# Designing a nanobody against an archaeal thioredoxin-like fold protein

The surface covered by this nanobody (VHH) is made of helices and a loop near the C-terminal end of the target sequence, and it mixes charged, aromatic and aliphatic side chains. The target is a thioredoxin-like fold domain-containing protein from a Thermoprotei archaeon, possibly just one domain of it.

Target sequence: MHVLEIILPYDVDPELEEKYRRLKYMVKAEVKVVTVNYSTFKEYLEYIKEMYGGRRLVEYIYVDAEDLPVFILDGQVIVEGNYPEVYELLELLRYYGIRTRRKRQYVF

Starting nanobody sequence: QVQLQESGGGLVQPGGSLRLSCAASGSDLDEYFTGWYRQPPGKQREWVATIVDEEPSDYADSVKGRFAISRDNAKNTVYLQMNDLKPEDTAVYYCNAFSIDEPSWGQGTQVTVSS

Folding the sequences together gives this model.
Amino acid sequence: MHVLEIILPYDVDPELEEKYRRLKYMVKAEVKVVTVNYSTFKEYLEYIKEMYGGRRLVEYIYVDAEDLPVFILDGQVIVEGNYPEVYELLELLRYYGIRTRRKRQYVF
Amino acid sequence: QVQLQESGGGLVQPGGSLRLSCAASGSDLDEYFTGWYRQPPGKQREWVATIVDEEPSDYADSVKGRFAISRDNAKNTVYLQMNDLKPEDTAVYYCNAFSIDEPSWGQGTQVTVSS
């Protein structure tokens, strides 16, 4: 199963955080949303790199705290430094082969 | 635009039950993901339950086994059955409908669990 990790700054708007947490109902992937402060961000990135270590994709994760938010699909950074709208994120995930759950509003 | 109106809140003793209703107009609820949130006094709004088509409904750990979400498409209404209520369940309960657009919220219904 695919894993999307969404790393947000600790002071993110709670409504925006919840909007990303609801994404788990719209995609065929595990969605993990975490909030970090600058002291925990490097620890979390090291955890991700160890999780995906030995795979070619993870060796290209070069992100620092100024690049938040960060969206990581299966160990690959797919978005950094901005907050995509849900429809933009769904289109991007579909480009990476992630299936979406059917609702009439998702039919393109 | 879907419009949502909650009802069924009230004062109940610990261990009691209530059923909340969320009536929708302007659009069919089956075009949305729907759920319930609550805002306890002095706290941020927190997620309670989401109904997901063709899959078991999703619940916050604090309410699993006590609350049940359901939907009646013919009545365009979502329900939250709340059993074994505890003082900690005291909150304003909001129903919610979301898709890729911004969510729609009801005005809320107060649930108070007190001796």
């Amino acid at each position: 199963m695919h894993v999307l990790e969404i790393i947000l700054p600790y002071d993110v708007d709670p409504e925006l955080e919840e909007k990303y947490r609801r994404l788990k109902y719209m995609v065929k992937a595990e969605v993990k949303v975490v909030t970090v402060n600058y002291s925990t961000f490097k620890e979390y990135l090291e955890y991700i790199k160890e999780m995906y270590g030995g795979r070619r994709l993870v060796e290209y994760i070069y992100v620092d705290a100024e690049d938040l938010p960060v969206f990581i699909l299966d160990g690959q950074v797919i978005v950094e430094g901005n907050y995509p709208e849900v429809y933009e994120l769904l289109e991007l995930l579909r480009y990476y082969g992630i299936r979406t759950r059917r609702k009439r509003q998702y039919v393109f | 635009q879907v419009q949502l109106q909650e009802s069924g809140g009230g004062l109940v003793q610990p261990g009691g039950s209530l059923r909340l209703s969320c009536a929708a107009s302007g659009s069919d609820l089956d075009e949305y993901f729907t759920g319930w949130y609550r805002q306890p006094p002095g706290k941020q709004r927190e997620w309670v339950a989401t109904i997901v088509d063709e899959e078991p409904s999703d619940y916050a750990d604090s309410v699993k086994g006590r609350f049940a979400i359901s939907r009646d498409n013919a009545k365009n209404t979502v329900y939250l059955q709340m059993n074994d209520l505890k003082p900690e369940d005291t909150a304003v309960y909001y129903c919610n409908a979301f898709s890729i657009d911004e969510p729609s919220w009801g005005q809320g219904t107060q649930v108070t669990v007190s001796s």

All structures and binding changes here come from computational prediction, with no laboratory measurement. Residues are numbered sequentially along each chain, not by an antibody scheme. Each trial mutates the best design so far and is compared with it, beginning with the starting nanobody, which has no reliable placement on the target.

## Trial 1: E to L at position 31, D to F at 58, F to W at 98

The predicted effect of these mutations is negative, and they are dropped. They replace acids in CDR1 and CDR2 with hydrophobic residues and enlarge a ring in CDR3. Neither design docks convincingly, so contacts cannot explain the difference.

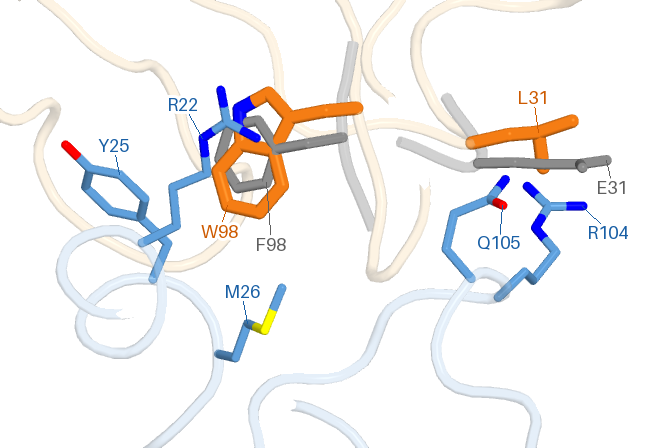
F to W at position 98 and E to L at 31, with old side chains gray, new ones orange, and target R22, Y25, M26, R104 and Q105 blue. The close-ups each come from a single predicted structure, whose polar contacts are dashed; the text goes by what most predictions agree on, which may be fewer bonds.

## Trial 2: P to D at position 103

This mutation is predicted to strengthen binding and is kept. The nanobody now takes a well-defined position, with its CDR3 residue D103 forming a salt bridge to target R22. Charge pairing probably helps anchor the loop, though removing proline may also free the backbone to fit.

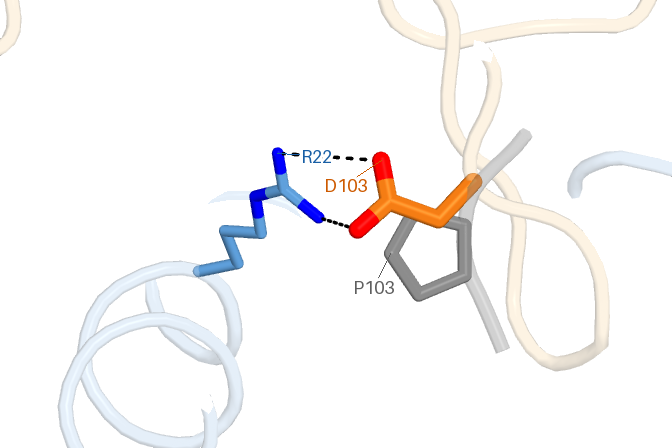
P to D at position 103, beside target R22.

## Trial 3: F to I at position 33

Predicted binding is essentially unchanged, so F33 stays. In CDR1, this ring rests against target Y25, M26 and K103, whereas isoleucine meets Y25 and Y106. Binder S99 gains contact with target Q105, while binder T50 loses its hydrogen bond to target Y25. The gains and losses may cancel.

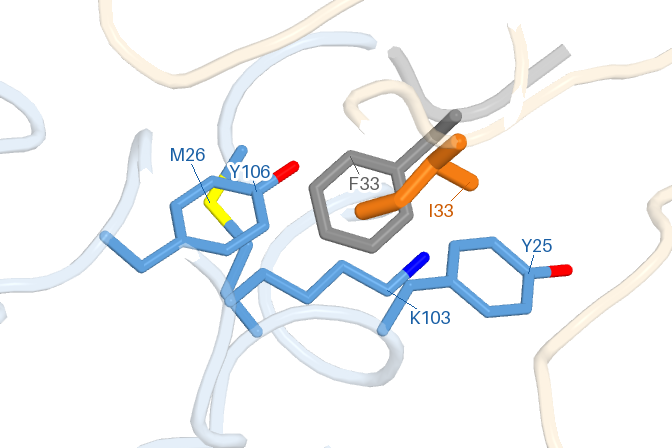
F to I at position 33, with target Y25, M26, K103 and Y106.

## Trial 4: D to E at position 30, T to N at 50, D to G at 53

The combination is expected to reduce affinity and is discarded. Beforehand, binder D30 makes a backbone hydrogen bond with target K103, binder D53 forms a salt bridge with that lysine, and binder T50 touches and hydrogen-bonds to target Y25. Afterward, the nanobody's placement becomes uncertain. Disturbing any of these contacts could be responsible.

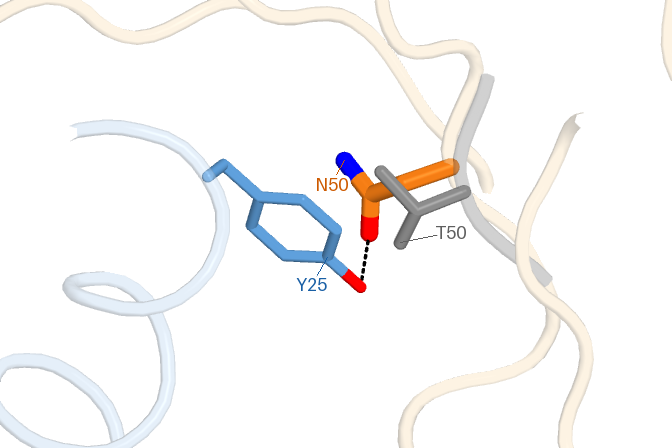
T to N at position 50, beside target Y25.

## Trial 5: N to Y at position 96

Tyrosine here is predicted to weaken binding, so N96 remains. This CDR3 asparagine hydrogen-bonds to target R22, and the mutant no longer has a dependable binding mode. A large ring may not fit where a compact polar group meets the arginine.

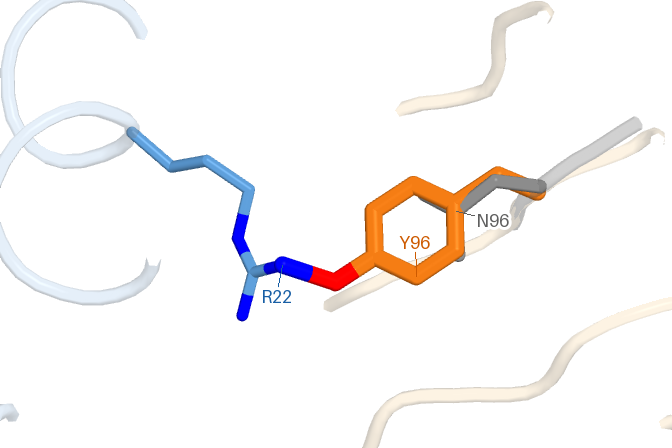
N to Y at position 96, beside target R22.

## Trial 6: S to N at position 99

The predicted effect is neutral, and the mutation is not kept. Binder S99 only grazes target M26, K103 and R104, and asparagine merely brushes M26. Exchanging one loosely engaged, uncharged polar residue for another apparently matters little.

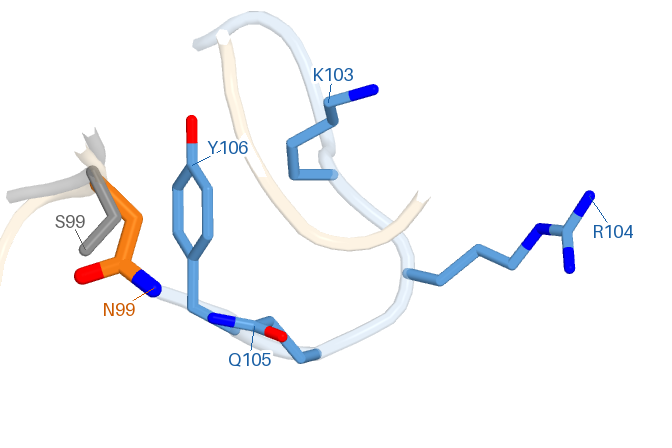
S to N at position 99, with target K103, R104, Q105 and Y106.

## Trial 7: E to D at position 54, S to D at 99

Together these mutations are expected to enhance affinity, and both carry forward. Binder D99 forms a salt bridge with target R102, where serine made only glancing contacts nearby. Binder position 54 has no consistent partner before or after. The nanobody shifts, and its E55 loses a salt bridge to target R101. Placing an acid against the basic loop is the likelier source of the gain, but the two mutations are not tested separately.

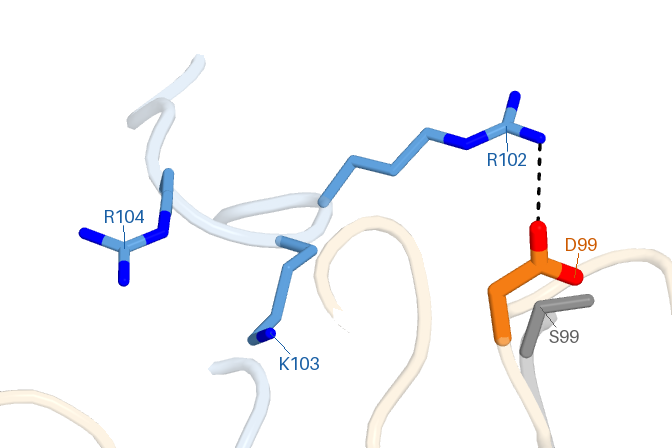
S to D at position 99, with target R102, K103 and R104.

## Trial 8: N to D at position 96

This mutation has a negative predicted effect and is rejected. Binder N96's hydrogen bond to target R22 becomes a salt bridge. Target R104 also gains a salt bridge from binder E31, plus packing and a hydrogen bond from binder Y32. These contacts do not explain the decline. One possibility is that a second acid at R22, which already pairs with binder D103, costs more in desolvation and repulsion than it returns.

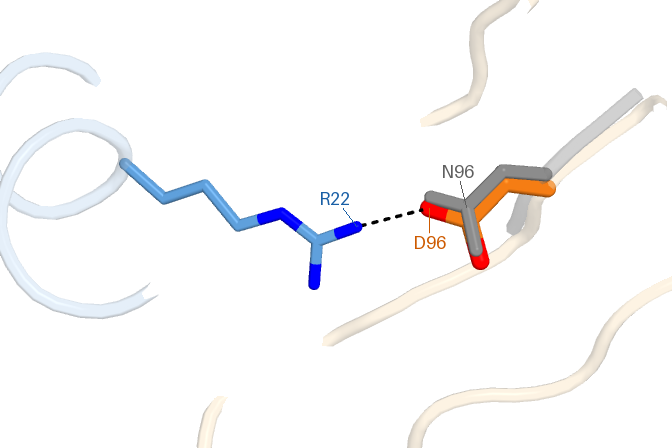
N to D at position 96, beside target R22.

## Trial 9: E to D at position 31, N to S at 96, I to A at 100

The predicted effect is positive, and all three mutations enter the best design so far. Binder S96 preserves the hydrogen bond to target R22 with a smaller, still neutral side chain. Binder I100 lay against target M26 and L90, while alanine sits against Y87 and R102. Binder position 31 remains marginal, skimming target R104 as well as K103.

Elsewhere, framework R45 gains a salt bridge to target E15, and binder D99 gains packing against target R102 and a hydrogen bond to the K103 backbone. Smaller side chains may let CDR3 settle more closely, although no single mutation can be credited.

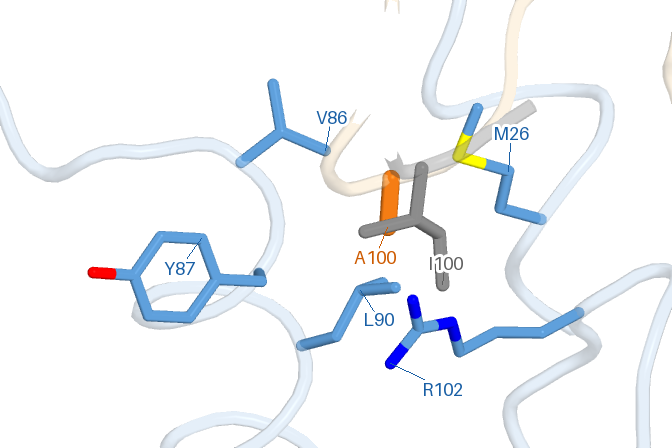
I to A at position 100, with target M26, V86, Y87, L90 and R102.

## Trial 10: F to Y at position 33, V to L at 52

Expected affinity stays about level, and neither mutation is retained. Binder Y33 keeps phenylalanine's contacts with target Y25, M26 and K103 and adds a hydrogen bond to the Y25 backbone. Either residue at binder position 52 touches target Y25. The new bond may only repay the cost of taking the hydroxyl out of water.

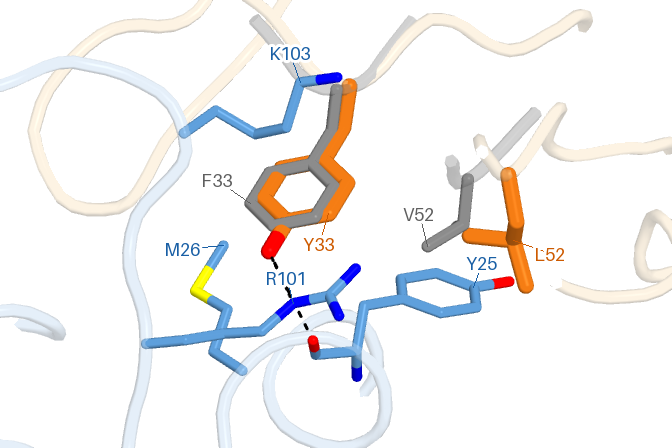
F to Y at position 33 and V to L at 52, with target Y25, M26, R101 and K103.

## Trial 11: L to V at position 29, D to P at 53, D to Y at 101

This set is predicted to strengthen binding and is adopted. Binder position 53 trades a salt bridge with target K103 and a backbone hydrogen bond with R101 for packing against R101 and R104. Binder Y101 replaces a salt bridge to target R102 with a hydrogen bond, and lies against both R102 and Y87. Binder position 29 makes no lasting contact either way.

Binder F33 now also reaches target R101 and R104, and the backbones of binder A100 and target Y87 hydrogen-bond. Target K103 loses backbone hydrogen bonds with binder D30 and Y32, but also escapes the like charge of binder R71. The combined result suggests that covering the arginines' long stems and flat tips can outweigh some charge pairing.

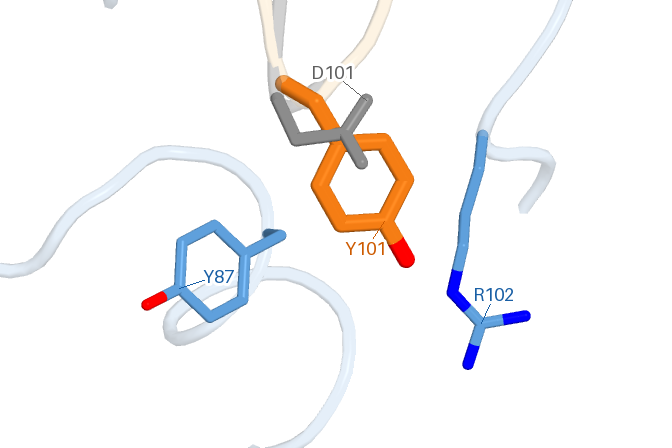
D to Y at position 101, with target Y87 and R102.

## Trial 12: V to L at position 52, A to V at 100, Y to D at 101

These mutations are expected to reduce affinity sharply and are discarded. Binder V100 adds contact with target V86 and L90 but loses alanine's backbone hydrogen bonds to Y87 and R102. Binder D101 regains its salt bridge to target R102 at the expense of tyrosine's packing, and binder P53 parts from target R101. Binder L52 still touches target Y25 and was tolerated in trial 10, so the CDR3 mutations are the more plausible cause.

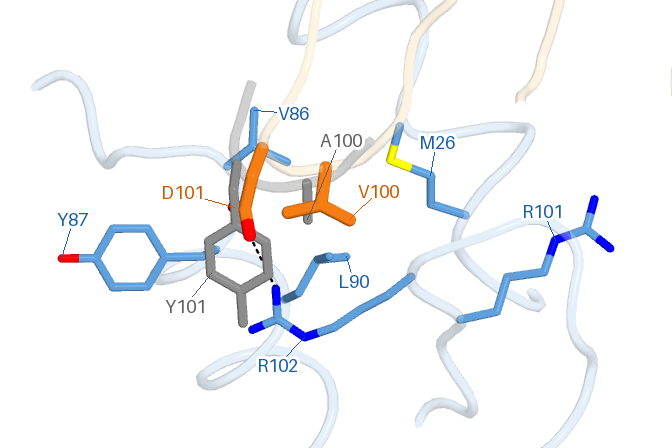
A to V at position 100 and Y to D at 101, with target V86, Y87, L90, R101 and R102.

## Trial 13: D to A at position 99

The predicted effect is strongly negative, so D99 stays. In the best design so far, this aspartate lies against target K103, while alanine makes only faint contact with M26 and Q105. Binder F33 and P53 both lose their packing on target R104.

New salt bridges, from binder D31 to target R104 and binder E55 to target R101, fail to compensate, as does separating binder R71 from target R104. D99 may hold the basic loop in an arrangement that supports the surrounding packing.

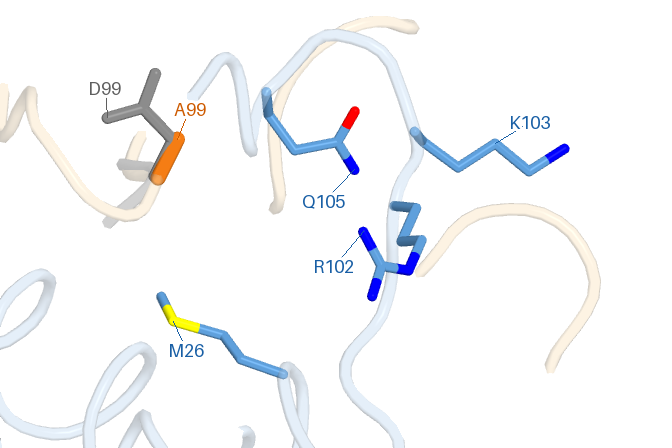
D to A at position 99, with target M26, R102, K103 and Q105.

## Trial 14: F to V at position 33, T to H at 50, D to F at 103

This combination is predicted to weaken binding greatly and is rejected. Binder V33 retains only target Y25 from phenylalanine's broad footprint. Binder F103 touches target R22 but cannot form aspartate's salt bridge, while binder H50 keeps threonine's interactions with target Y25.

The nanobody moves, and its framework loses ground: Y37 gives up packing on target E18 and a hydrogen bond to target R22, and R45 separates from target E15. Losing both a central ring and a charged anchor probably unseats it.

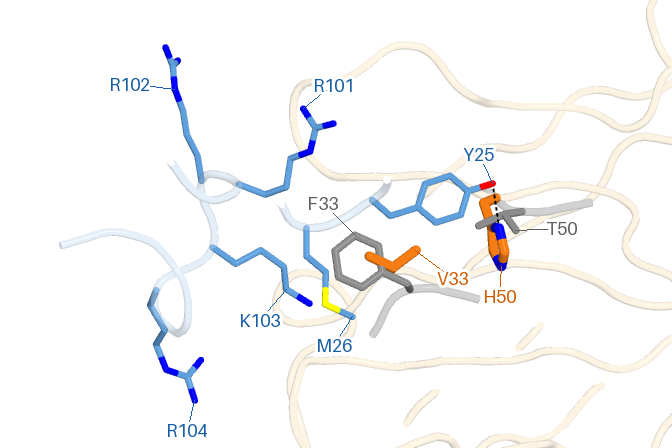
F to V at position 33 and T to H at 50, with target Y25, M26 and R101 through R104.

## Trial 15: S to D at position 96, F to W at 98

A large reduction in affinity is expected, and neither mutation is kept. Binder D96 again turns a hydrogen bond with target R22 into a salt bridge, a change disfavored in trial 8. Binder W98 keeps phenylalanine's contacts with target R22 and Y25 but loses M26. Binder F33 exchanges target R101 and R104 for Y106, and binder P53 also loses target R101. The bulkier ring may distort the fit, compounding a penalty from the acid.

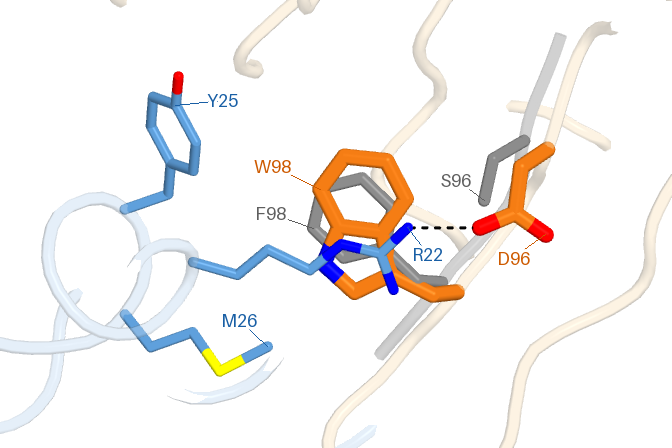
F to W at position 98 and S to D at 96, with target R22, Y25 and M26.

## Trial 16: F to I at position 33

Isoleucine is predicted to weaken binding, so F33 is retained. The mutant still touches target Y25 and M26 but no longer reaches R101, K103 or R104. Also lost are binder D30's salt bridge to target R104, binder T50's hydrogen bond to target Y25, and binder P53's contact with target R101. The same mutation was neutral in trial 3, suggesting that the ring matters more once additional loop residues gather around it.

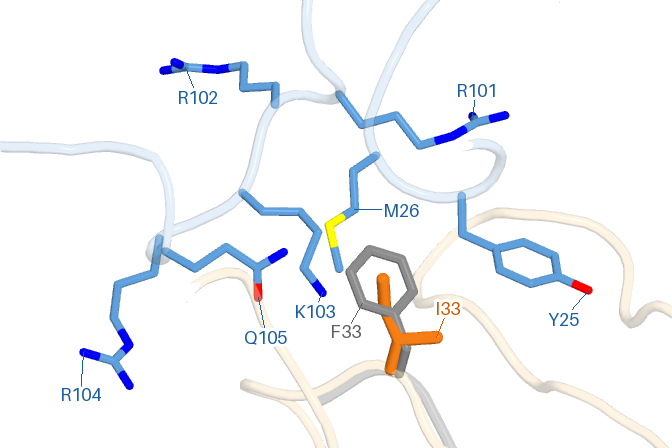
F to I at position 33, with target Y25, M26 and R101 through Q105.

## The final design

The best design overall comes from trial 11. It has a confidently modelled interface and is predicted to bind far more strongly than the starting nanobody. Its accumulated mutations give it V29, D31, P53, D54, S96, D99, A100, Y101 and D103.

Final nanobody sequence: QVQLQESGGGLVQPGGSLRLSCAASGSDVDDYFTGWYRQPPGKQREWVATIVPDEPSDYADSVKGRFAISRDNAKNTVYLQMNDLKPEDTAVYYCSAFDAYEDSWGQGTQVTVSS

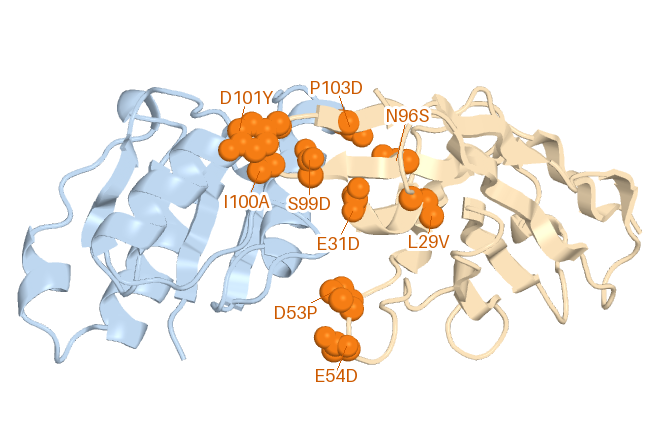
The whole final complex, with the target pale blue, the nanobody pale orange, and side chains that differ from the start as orange spheres.

## What this target wants from a binder

At target R22, the predictions favor an acid at binder position 103 and a small, neutral hydrogen-bonding residue at 96. Framework Y37 and R45 support this region by engaging target E18, R22 and E15.

Around target Y25 and M26, they favor aromatic packing from binder F33 and F98, with tyrosine apparently tolerated at 33. Binder T50, V52 and D58 surround target Y25, and D58 also pairs with target K24.

Along the target's basic loop, they favor a mixture of charge and shape. Binder D30 and D99 supply acids, while P53 and Y101 cover arginines. A small residue at binder position 100 appears to allow backbone hydrogen bonds to target Y87 and R102.

The predictions argue against aspartate or tyrosine at binder position 96, alanine at 99, and smaller aliphatic residues at 33 once the loop packs there. Tryptophan at 98, valine at 100, a return to aspartate at 101 and phenylalanine at 103 are also suspect, though tested only in combinations. Even on this charged surface, extra salt bridges tend not to improve predicted binding when they come at the cost of close packing.